A protein surface that mixes charged side chains, exposed backbone and aromatic rings poses a problem of matching. A binder must compensate polar groups for the water it displaces, cover the nonpolar patches, and do both with a shape that fits. The site considered here, on a cysteine-rich CPCC domain-containing protein from Pseudomonadota, presented this mixture across loops, strands and helices, and the binder was a nanobody (VHH). All structures were models, and the effects on binding were estimated from them without experimental testing.

The target had the sequence: MTHDTKFPCPCCGYRVHDREPGFNQVCPICGWEDDLTQLRFARMPGSSNTVSLEEAQLNFRDYGASERRSIGNTRTPVEGEIRDDGWRPIDPSRDNIEQPVRGIAYGDSYPWPDTTVLYYWRMSYWRRVVG

The starting nanobody had the sequence: QVQLQESGGGSVQAGGSLRLSCVASGSSFSLYVMDWYRQAPGKQRELVAGINKQGYPNYGDFVKGRFTISRDNAKNTVYLQMDSLKPEDTAVYYCAAERQDYFGYKTEYWGHGTQVTVSS

Here is the predicted structure of the unmutated complex.
């Protein structure tokens, strides 16, 4: 399977995963575990990853890993590993990142069957603000 | 080390239902993504459904709402409810457990499979 059919890690942007978003694959480049809840609620810490996606992206910029515990377990991208088109770190002034509301069960509100619409940097982002 | 044992397979008429179960032995069931795969004679093994560590499912396109995956971490069990069965669903169904570590190494365990046969 070519890297063109792979899914991006949202922390570093590289197409490394062979499962759709949220199937708990660990990015070999940055160490981020692909957690569906933390993709949707990208400012929420404390699910599969100690830090939020937003914080992990800053960590990757600053020291090359999603979290300090992943330092030494990362690598640079290999030939053929490309960033997803248009990937960039979260920008709170542009991105309509959802915040969870205490007491709400979200399981039925995920965008099945196509969870790739949770990729905030894509034109297909389900919460994209038009205007 | 994880060992997986499927049950619930059998023969059914088209339009019928079956419920597959897969019981995992070993520790840390909640850390695994659980999948059901199937393989018909002469075909490649294909993903039927998966359920992530948080309990969110996905399905192969051919499922079209007919099957439901669920997990019960207290019982170390994953289920596949199969409704509106078609002869094309005839296959051996396999339970799988997978996880990746920080180094990206994928660990997989597979059950022995259970036969599902759907008659016209």
């Amino acid at each position: 399977m070519t890297h063109d059919t792979k899914f991006p890690c949202p922390c570093c942007g590289y197409r490394v995963h062979d499962r759709e978003p949220g199937f708990n694959q660990v990015c070999p480049i940055c160490g981020w575990e692909d957690d569906l809840t933390q993709l949707r609620f990208a400012r929420m810490p404390g699910s599969s990853n100690t830090v939020s996606l937003e914080e992990a992206q800053l960590n990757f910029r600053d020291y090359g890993a999603s979290e300090r515990r992943s330092i030494g377990n990362t690598r640079t991208p290999v030939e053929g590993e490309i960033r997803d088109d248009g990937w960039r770190p979260i920008d709170p002034s542009r991105d309509n990142i959802e915040q969870p509301v205490r007491g709400i069960a979200y399981g039925d509100s995920y965008p099945w069957p196509d969870t790739t619409v949770l990729y905030y940097w894509r034109m297909s982002y389900w919460r994209r603000v038009v205007g | 080390q994880v060992q997986l044992q499927e049950s619930g397979g059998g023969s059914v008429q088209a339009g019928g239902s079956l419920r597959l179960s897969c019981v995992a032995s070993g520790s840390s069931f909640s850390l695994y993504v659980m999948d059901w795969y199937r393989q018909a004679p002469g075909k490649q093994r294909e993903l039927v459904a998966g359920i992530n560590k948080q309990g969110y499912p996905n399905y192969g396109d051919f499922v079209k709402g007919r099957f439901t995956i669920s997990r019960d971490n207290a019982k170390n069990t994953v289920y596949l409810q199969m409704d509106s069965l078609k002869p094309e669903d005839t296959a051996v169904y396999y339970c799988a457990a997978e996880r990746q570590d920080y180094f990206g190494y994928k660990t997989e365990y597979w059950g022995h499979g259970t036969q599902v046969t759907v008659s016209s």

Residues were numbered sequentially along each chain rather than by an antibody scheme. In the starting model, all three of the nanobody's complementarity-determining regions (CDRs) met the target. CDR1 placed Val33 against target Phe23 and Asn24, CDR2 spread from that loop region to target Tyr110 and Trp112, and CDR3 ran from target Arg19 past Val26 to Arg69 and Asn73. Each variant was built on the current lead, initially this design, and compared with it.

The first variant carried p.Phe103Ser in CDR3, where the phenyl ring had rested against target Asn73. It came out ahead in the prediction and became the current lead. Serine still lay against Asn73, so the contact did not require a ring. A small hydroxyl side chain may have suited this polar neighbor better than a large hydrophobic one.

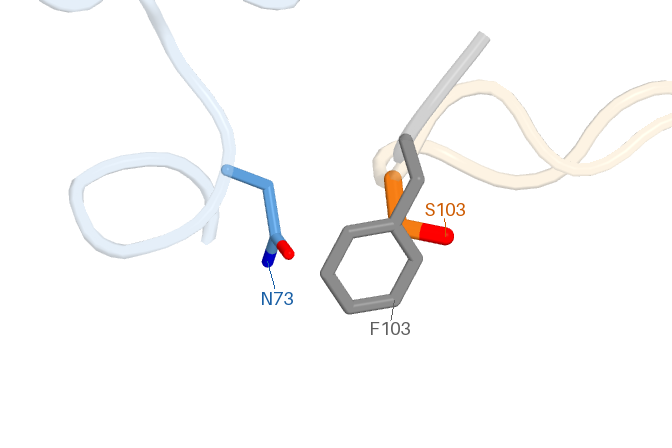
The p.Phe103Ser substitution is shown beside target Asn73, with the old side chain in gray, the new one in orange and the target in blue. In every panel, a dashed line is a polar contact in that particular model; a bond that most other predictions lack is treated as absent in the text.

The adjacent CDR3 residue was changed by p.Tyr102Arg, replacing a tyrosine that leaned on target Arg69. Predicted affinity rose, and the substitution was carried forward. The new arginine also lay against Arg69, bringing positive charges close together. Guanidinium groups can stack despite their mutual repulsion, but the modeled contacts did not explain the gain.

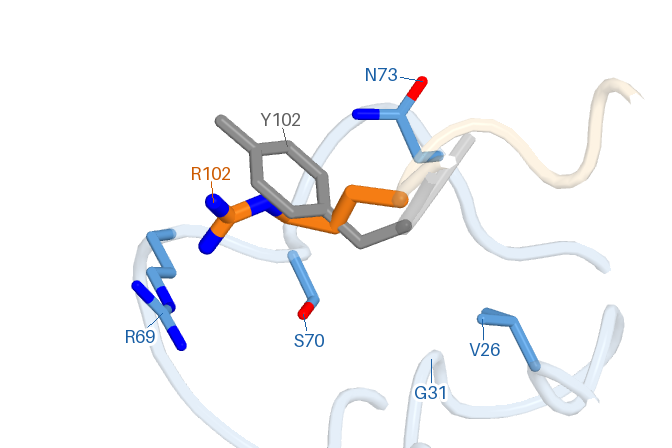
The p.Tyr102Arg substitution is shown with target Val26, Gly31, Arg69, Ser70 and Asn73.

Further along CDR3, p.Tyr105Ile replaced a tyrosine that had no persistent contact with the target. The prediction was essentially unchanged, and the current lead was retained. Isoleucine found no lasting partner either, which suggested that this side chain lay outside the working interface.

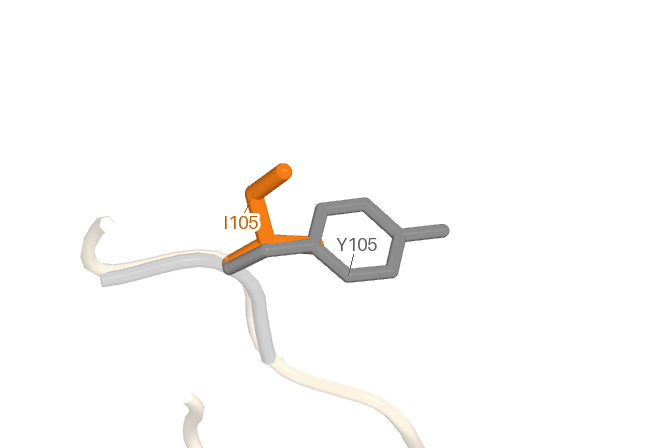
The p.Tyr105Ile substitution is shown, with no target residue near enough to draw.

In CDR2, p.Tyr56Glu altered a residue whose ring nestled against target Leu36, Tyr110 and Trp112. Predicted affinity fell sharply, and the variant was set aside. Glutamate remained among the same neighbors, so the loss probably reflected the chemistry of the contact. A carboxylate is costly to remove from water and offers little of the flat, nonpolar surface that complements leucine and aromatic rings.

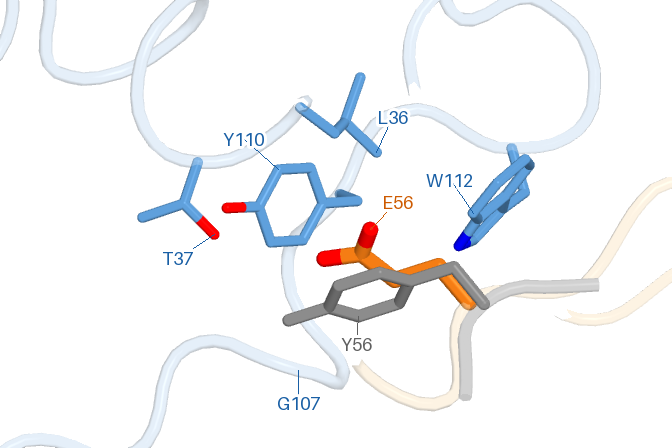
The p.Tyr56Glu substitution is shown with target Leu36, Thr37, Gly107, Tyr110 and Trp112.

The CDR1 substitution p.Asp35Glu added a methylene group to a binder side chain that formed a salt bridge with target Arg19. This variant came out far behind in the prediction and was not kept. The nanobody could no longer be placed reliably on the target, so no new contacts could be read. Because the charge was preserved, the likely cause was geometric: the longer side chain may have had no room to present its carboxylate to the arginine.

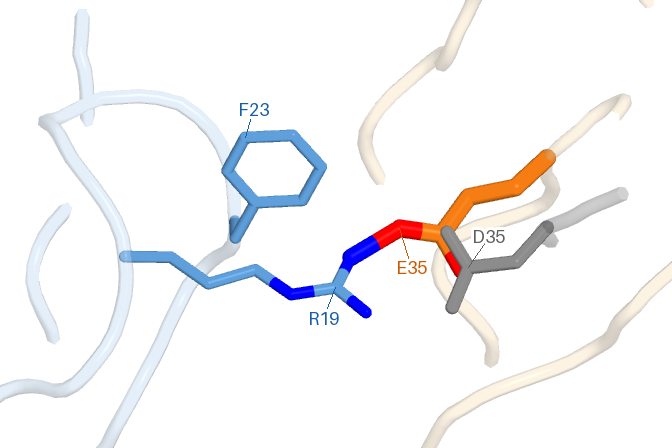
The binder's p.Asp35Glu substitution is shown with target Arg19 and Phe23.

The next variant, p.Asn52Tyr, changed a CDR2 asparagine that hydrogen-bonded to the backbone of target Gly22 and sat against Phe23. A large fall in predicted affinity followed, leaving the current lead in place. The model gave no dependable arrangement of the complex. A hydrogen bond to backbone demands a close and precise approach, and tyrosine plausibly both removed that bond and crowded the target loop.

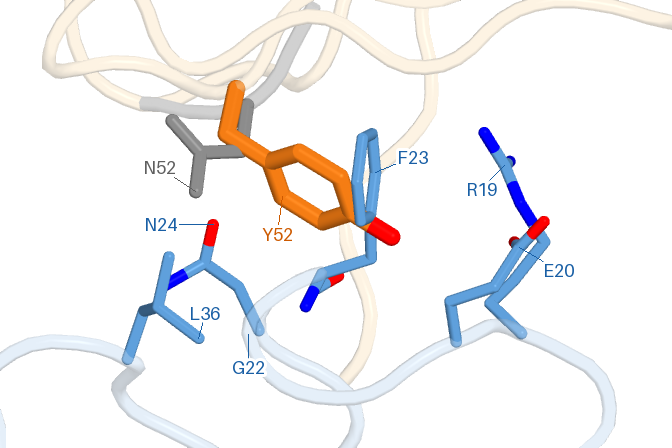
The p.Asn52Tyr variant is laid onto the earlier design's pose, with target Arg19, Glu20, Gly22, Phe23, Asn24 and Leu36.

One position earlier, p.Ile51Tyr replaced an isoleucine that only grazed target Phe23. The variant finished far behind in the prediction and was discarded. Its position on the target was uncertain, and so faint an original contact could hardly account for the loss. This residue commonly faces into the body of a nanobody, so a bulkier ring may have disturbed the support for CDR2.

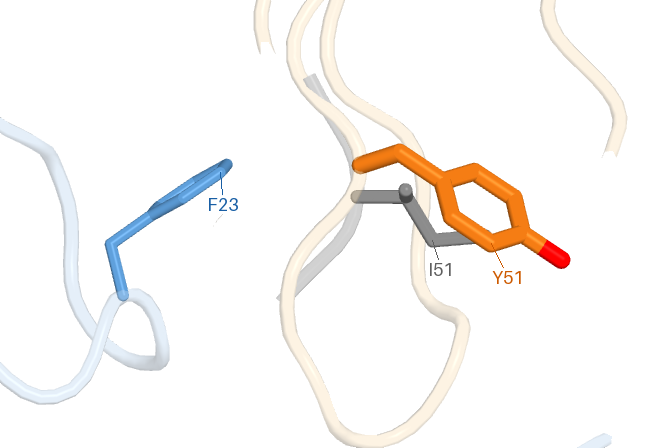
The p.Ile51Tyr substitution is shown with target Phe23.

With p.Pro57Gly, CDR2 exchanged a proline that lay against target Trp112 for a residue with no side chain. Predicted affinity fell, and proline was retained. Glycine made only glancing contact with the tryptophan. Proline rings pair well with aromatic faces and also restrict the backbone, so reduced packing and a more flexible loop could both have contributed.

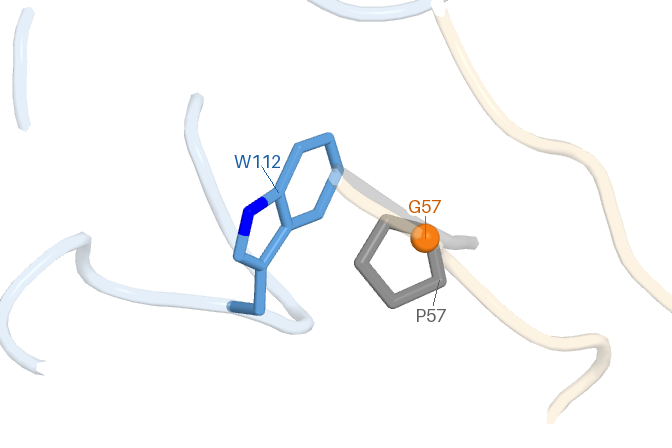
The p.Pro57Gly substitution is shown with target Trp112.

The substitution p.Lys53Met concerned a CDR2 lysine that formed a salt bridge with target Glu33, lay along target Asn24 and hydrogen-bonded to it through the backbone. In the prediction this variant fell far behind the current lead, and it was dropped. No trustworthy binding geometry emerged. Methionine approximates the length of lysine but lacks its charge, which pointed to the pairing with Glu33 as the probable missing element.

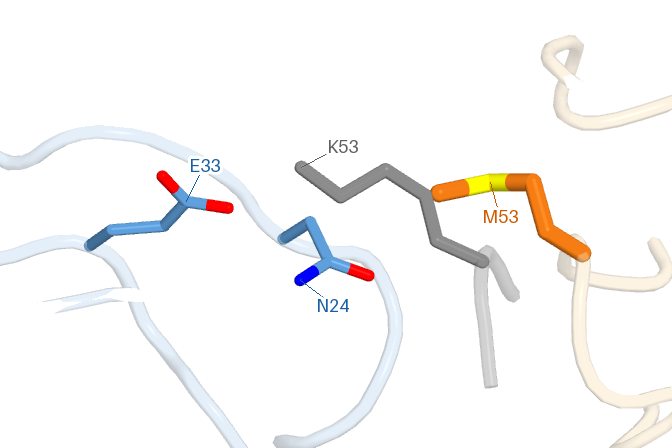
The p.Lys53Met substitution is shown with target Asn24 and Glu33.

At the base of CDR3, p.Glu98Gly replaced a glutamate that, like binder Asp35, was salt-bridged to target Arg19. Predicted affinity dropped steeply, and the substitution was rejected. The modeled complex was too uncertain to interpret. Removing the carboxylate probably left Arg19 less well compensated, although glycine may also have loosened the start of the loop.

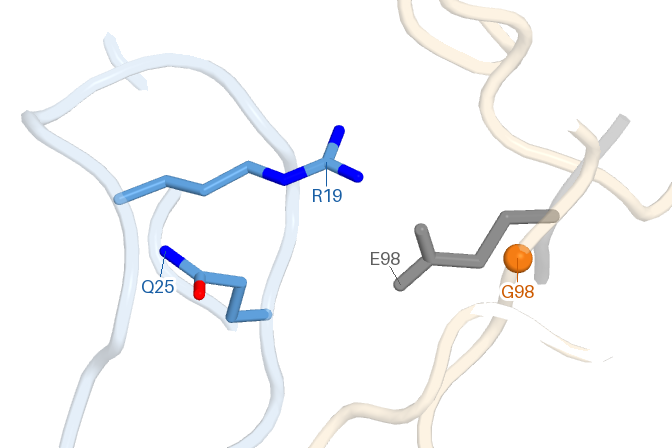
The p.Glu98Gly substitution is shown with target Arg19 and Gln25.

Nearby, p.Gln100Ser shortened a CDR3 residue that touched target Val26 and hydrogen-bonded to its backbone. The variant came out ahead in the prediction and became the current lead, with Ser100 joining Arg102 and Ser103. Serine preserved the interactions with Val26 and also met target Gln25. Elsewhere, binder Gln54 gained a hydrogen bond to target Asn24, binder Ser103 gained one to target Asn73, and binder Arg102 shifted its packing from target Arg69 to Asn73. The smaller residue may have let CDR3 settle more comfortably against the target strand, spreading the benefit beyond the substituted position.

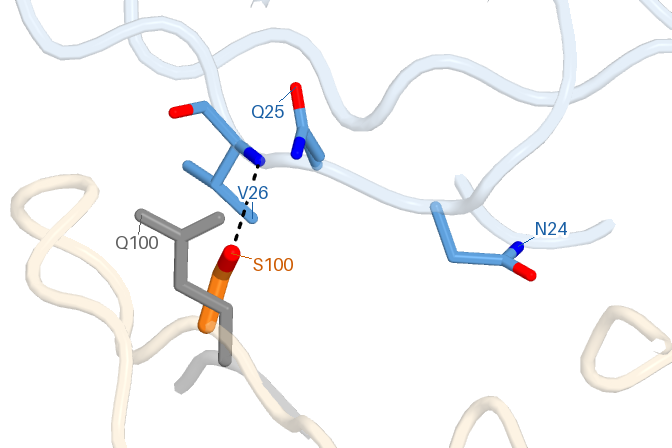
The p.Gln100Ser substitution is shown with target Asn24, Gln25 and Val26.

On this new background, p.Tyr105Ile was tested again, with the tyrosine still lacking a stable partner on the target. Predicted affinity held about level, and the current lead stood. Isoleucine again made no sustained contact, so the adjustments in CDR3 had apparently not drawn this position into the interface.

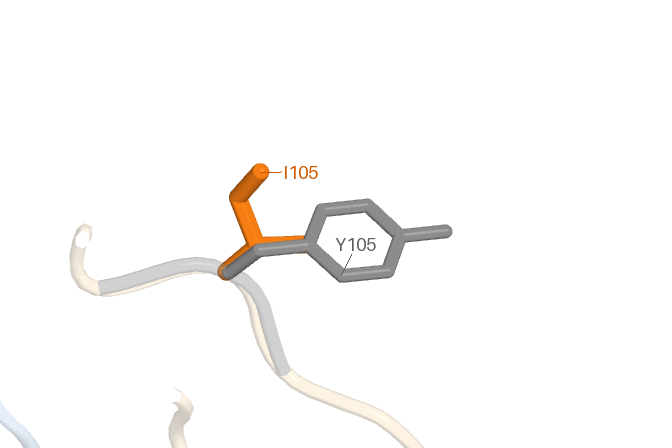
The p.Tyr105Ile substitution is shown on the updated lead, with no target residue close enough to include.

The variant p.Gly55Ser added a small side chain to a CDR2 position that did not consistently touch the target. It came out roughly even in the prediction and was not adopted. Serine likewise formed no regular contact. The loop seemed able to accommodate the extra atoms without gaining anything from them.

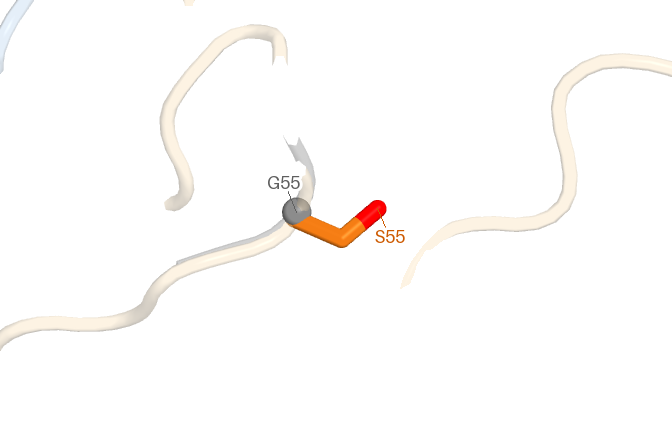
The p.Gly55Ser substitution is shown, with no target residue within drawing range.

Also in CDR2, p.Asn58Ala replaced an asparagine that hydrogen-bonded to target Glu20 and rested against both Glu20 and Phe23. There was little change in predicted affinity, and the current lead kept its asparagine. Alanine stayed against Phe23 but lost Glu20, while binder Gln54 gave up its hydrogen bonds to target Asn24 and Ser48. These bonds may have been worth little overall, as often happens when water can satisfy the same groups.

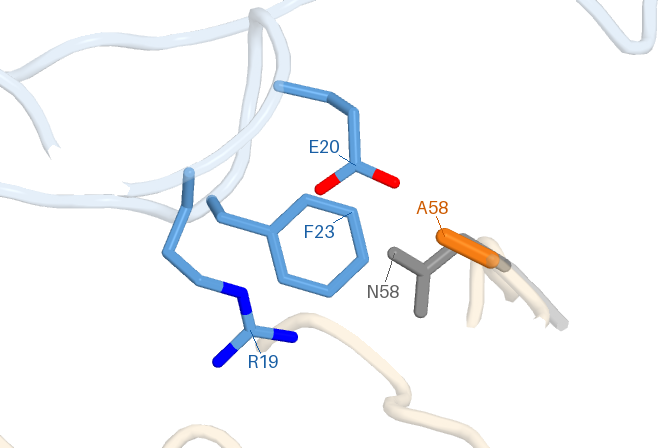
The p.Asn58Ala substitution is shown with target Arg19, Glu20 and Phe23.

In CDR1, p.Ser28Thr added a methyl group to a serine with no enduring target contact. The prediction placed the variant about level with the current lead, which was left unchanged. Threonine did not engage the target either, consistent with a conservative change away from the binding surface.

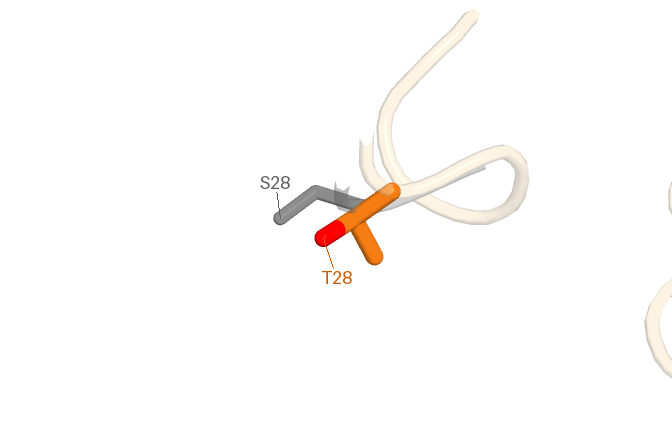
The p.Ser28Thr substitution is shown, with no target residue near enough to appear.

The substitution p.Ile51Tyr was then made in the lead containing Ser100, where the isoleucine still just brushed target Phe23. Predicted affinity fell by a wide margin, and isoleucine was kept. Once more the variant had no well-defined placement on the target. The same result on both backgrounds fitted the idea of a problem within the nanobody, around CDR2, although the contacts could not establish this.

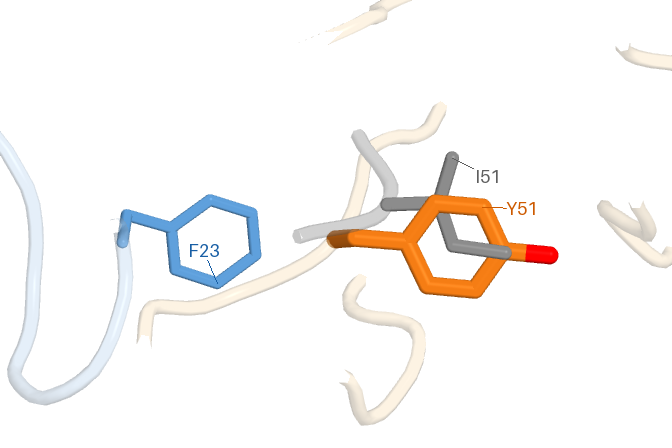
The p.Ile51Tyr variant is laid onto the earlier design's pose, with target Phe23.

In CDR3, p.Asp101Pro replaced an aspartate that made only marginal contact with target Val26. The variant came out far behind in the prediction and was not carried forward. Proline touched Val26 just as lightly, but its neighbors changed partners. Binder Arg102 left target Asn73 and hydrogen-bonded to target Asn49 and the backbones of Gly31 and Ser48, while binder Ser103 lost its hydrogen bond to Asn73. Proline's constrained backbone probably redirected the loop, at a cost that the new hydrogen bonds did not repay.

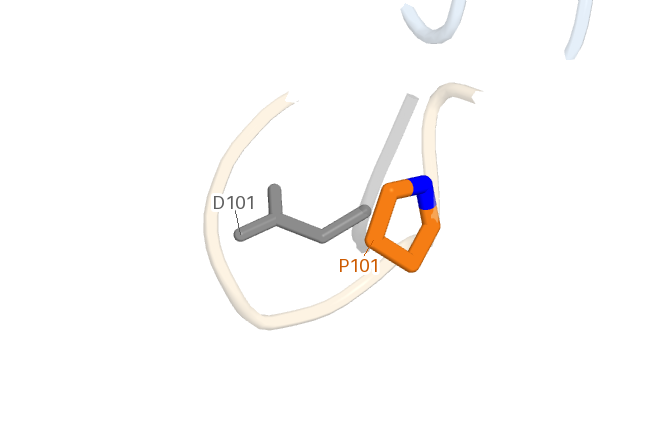
The p.Asp101Pro substitution is shown, with no target residue close enough to be drawn.

The best design overall therefore combined p.Gln100Ser, p.Tyr102Arg and p.Phe103Ser, all in CDR3. It came out far ahead of the starting nanobody in the prediction, and its interface was modeled with confidence. That interface also included a salt bridge between binder Lys106 and target Asp18, absent from the starting model and not attributable to any one substitution.

Its sequence was: QVQLQESGGGSVQAGGSLRLSCVASGSSFSLYVMDWYRQAPGKQRELVAGINKQGYPNYGDFVKGRFTISRDNAKNTVYLQMDSLKPEDTAVYYCAAERSDRSGYKTEYWGHGTQVTVSS

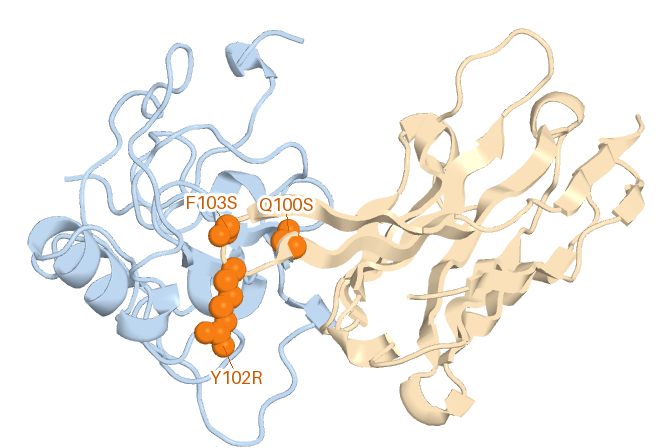
The whole final complex is shown with the target in pale blue, the binder in pale orange and the side chains that differ from the start as orange spheres.

Taken together, the predictions favored a binder with closely fitted charge pairs: Asp35 and Glu98 facing target Arg19, and Lys53 facing target Glu33. They favored the compact amide of binder Asn52 beside target Gly22 and Phe23, the ring of binder Tyr56 against target Leu36, Tyr110 and Trp112, and binder Pro57 against that same tryptophan. In CDR3, they preferred small polar serines at position 100, along target Gln25 and Val26, and at position 103, beside target Asn73. Arginine was preferred to tyrosine at position 102, for reasons that remained unclear. Binder positions 28, 55, 58 and 105 tolerated the substitutions tried without benefit. The changes to avoid, on this computed evidence, were removing the charge at binder position 53 or 98, lengthening the acid at 35, placing a carboxylate at 56, introducing a bulky ring at 51 or 52, and altering the loops with glycine at 57 or proline at 101.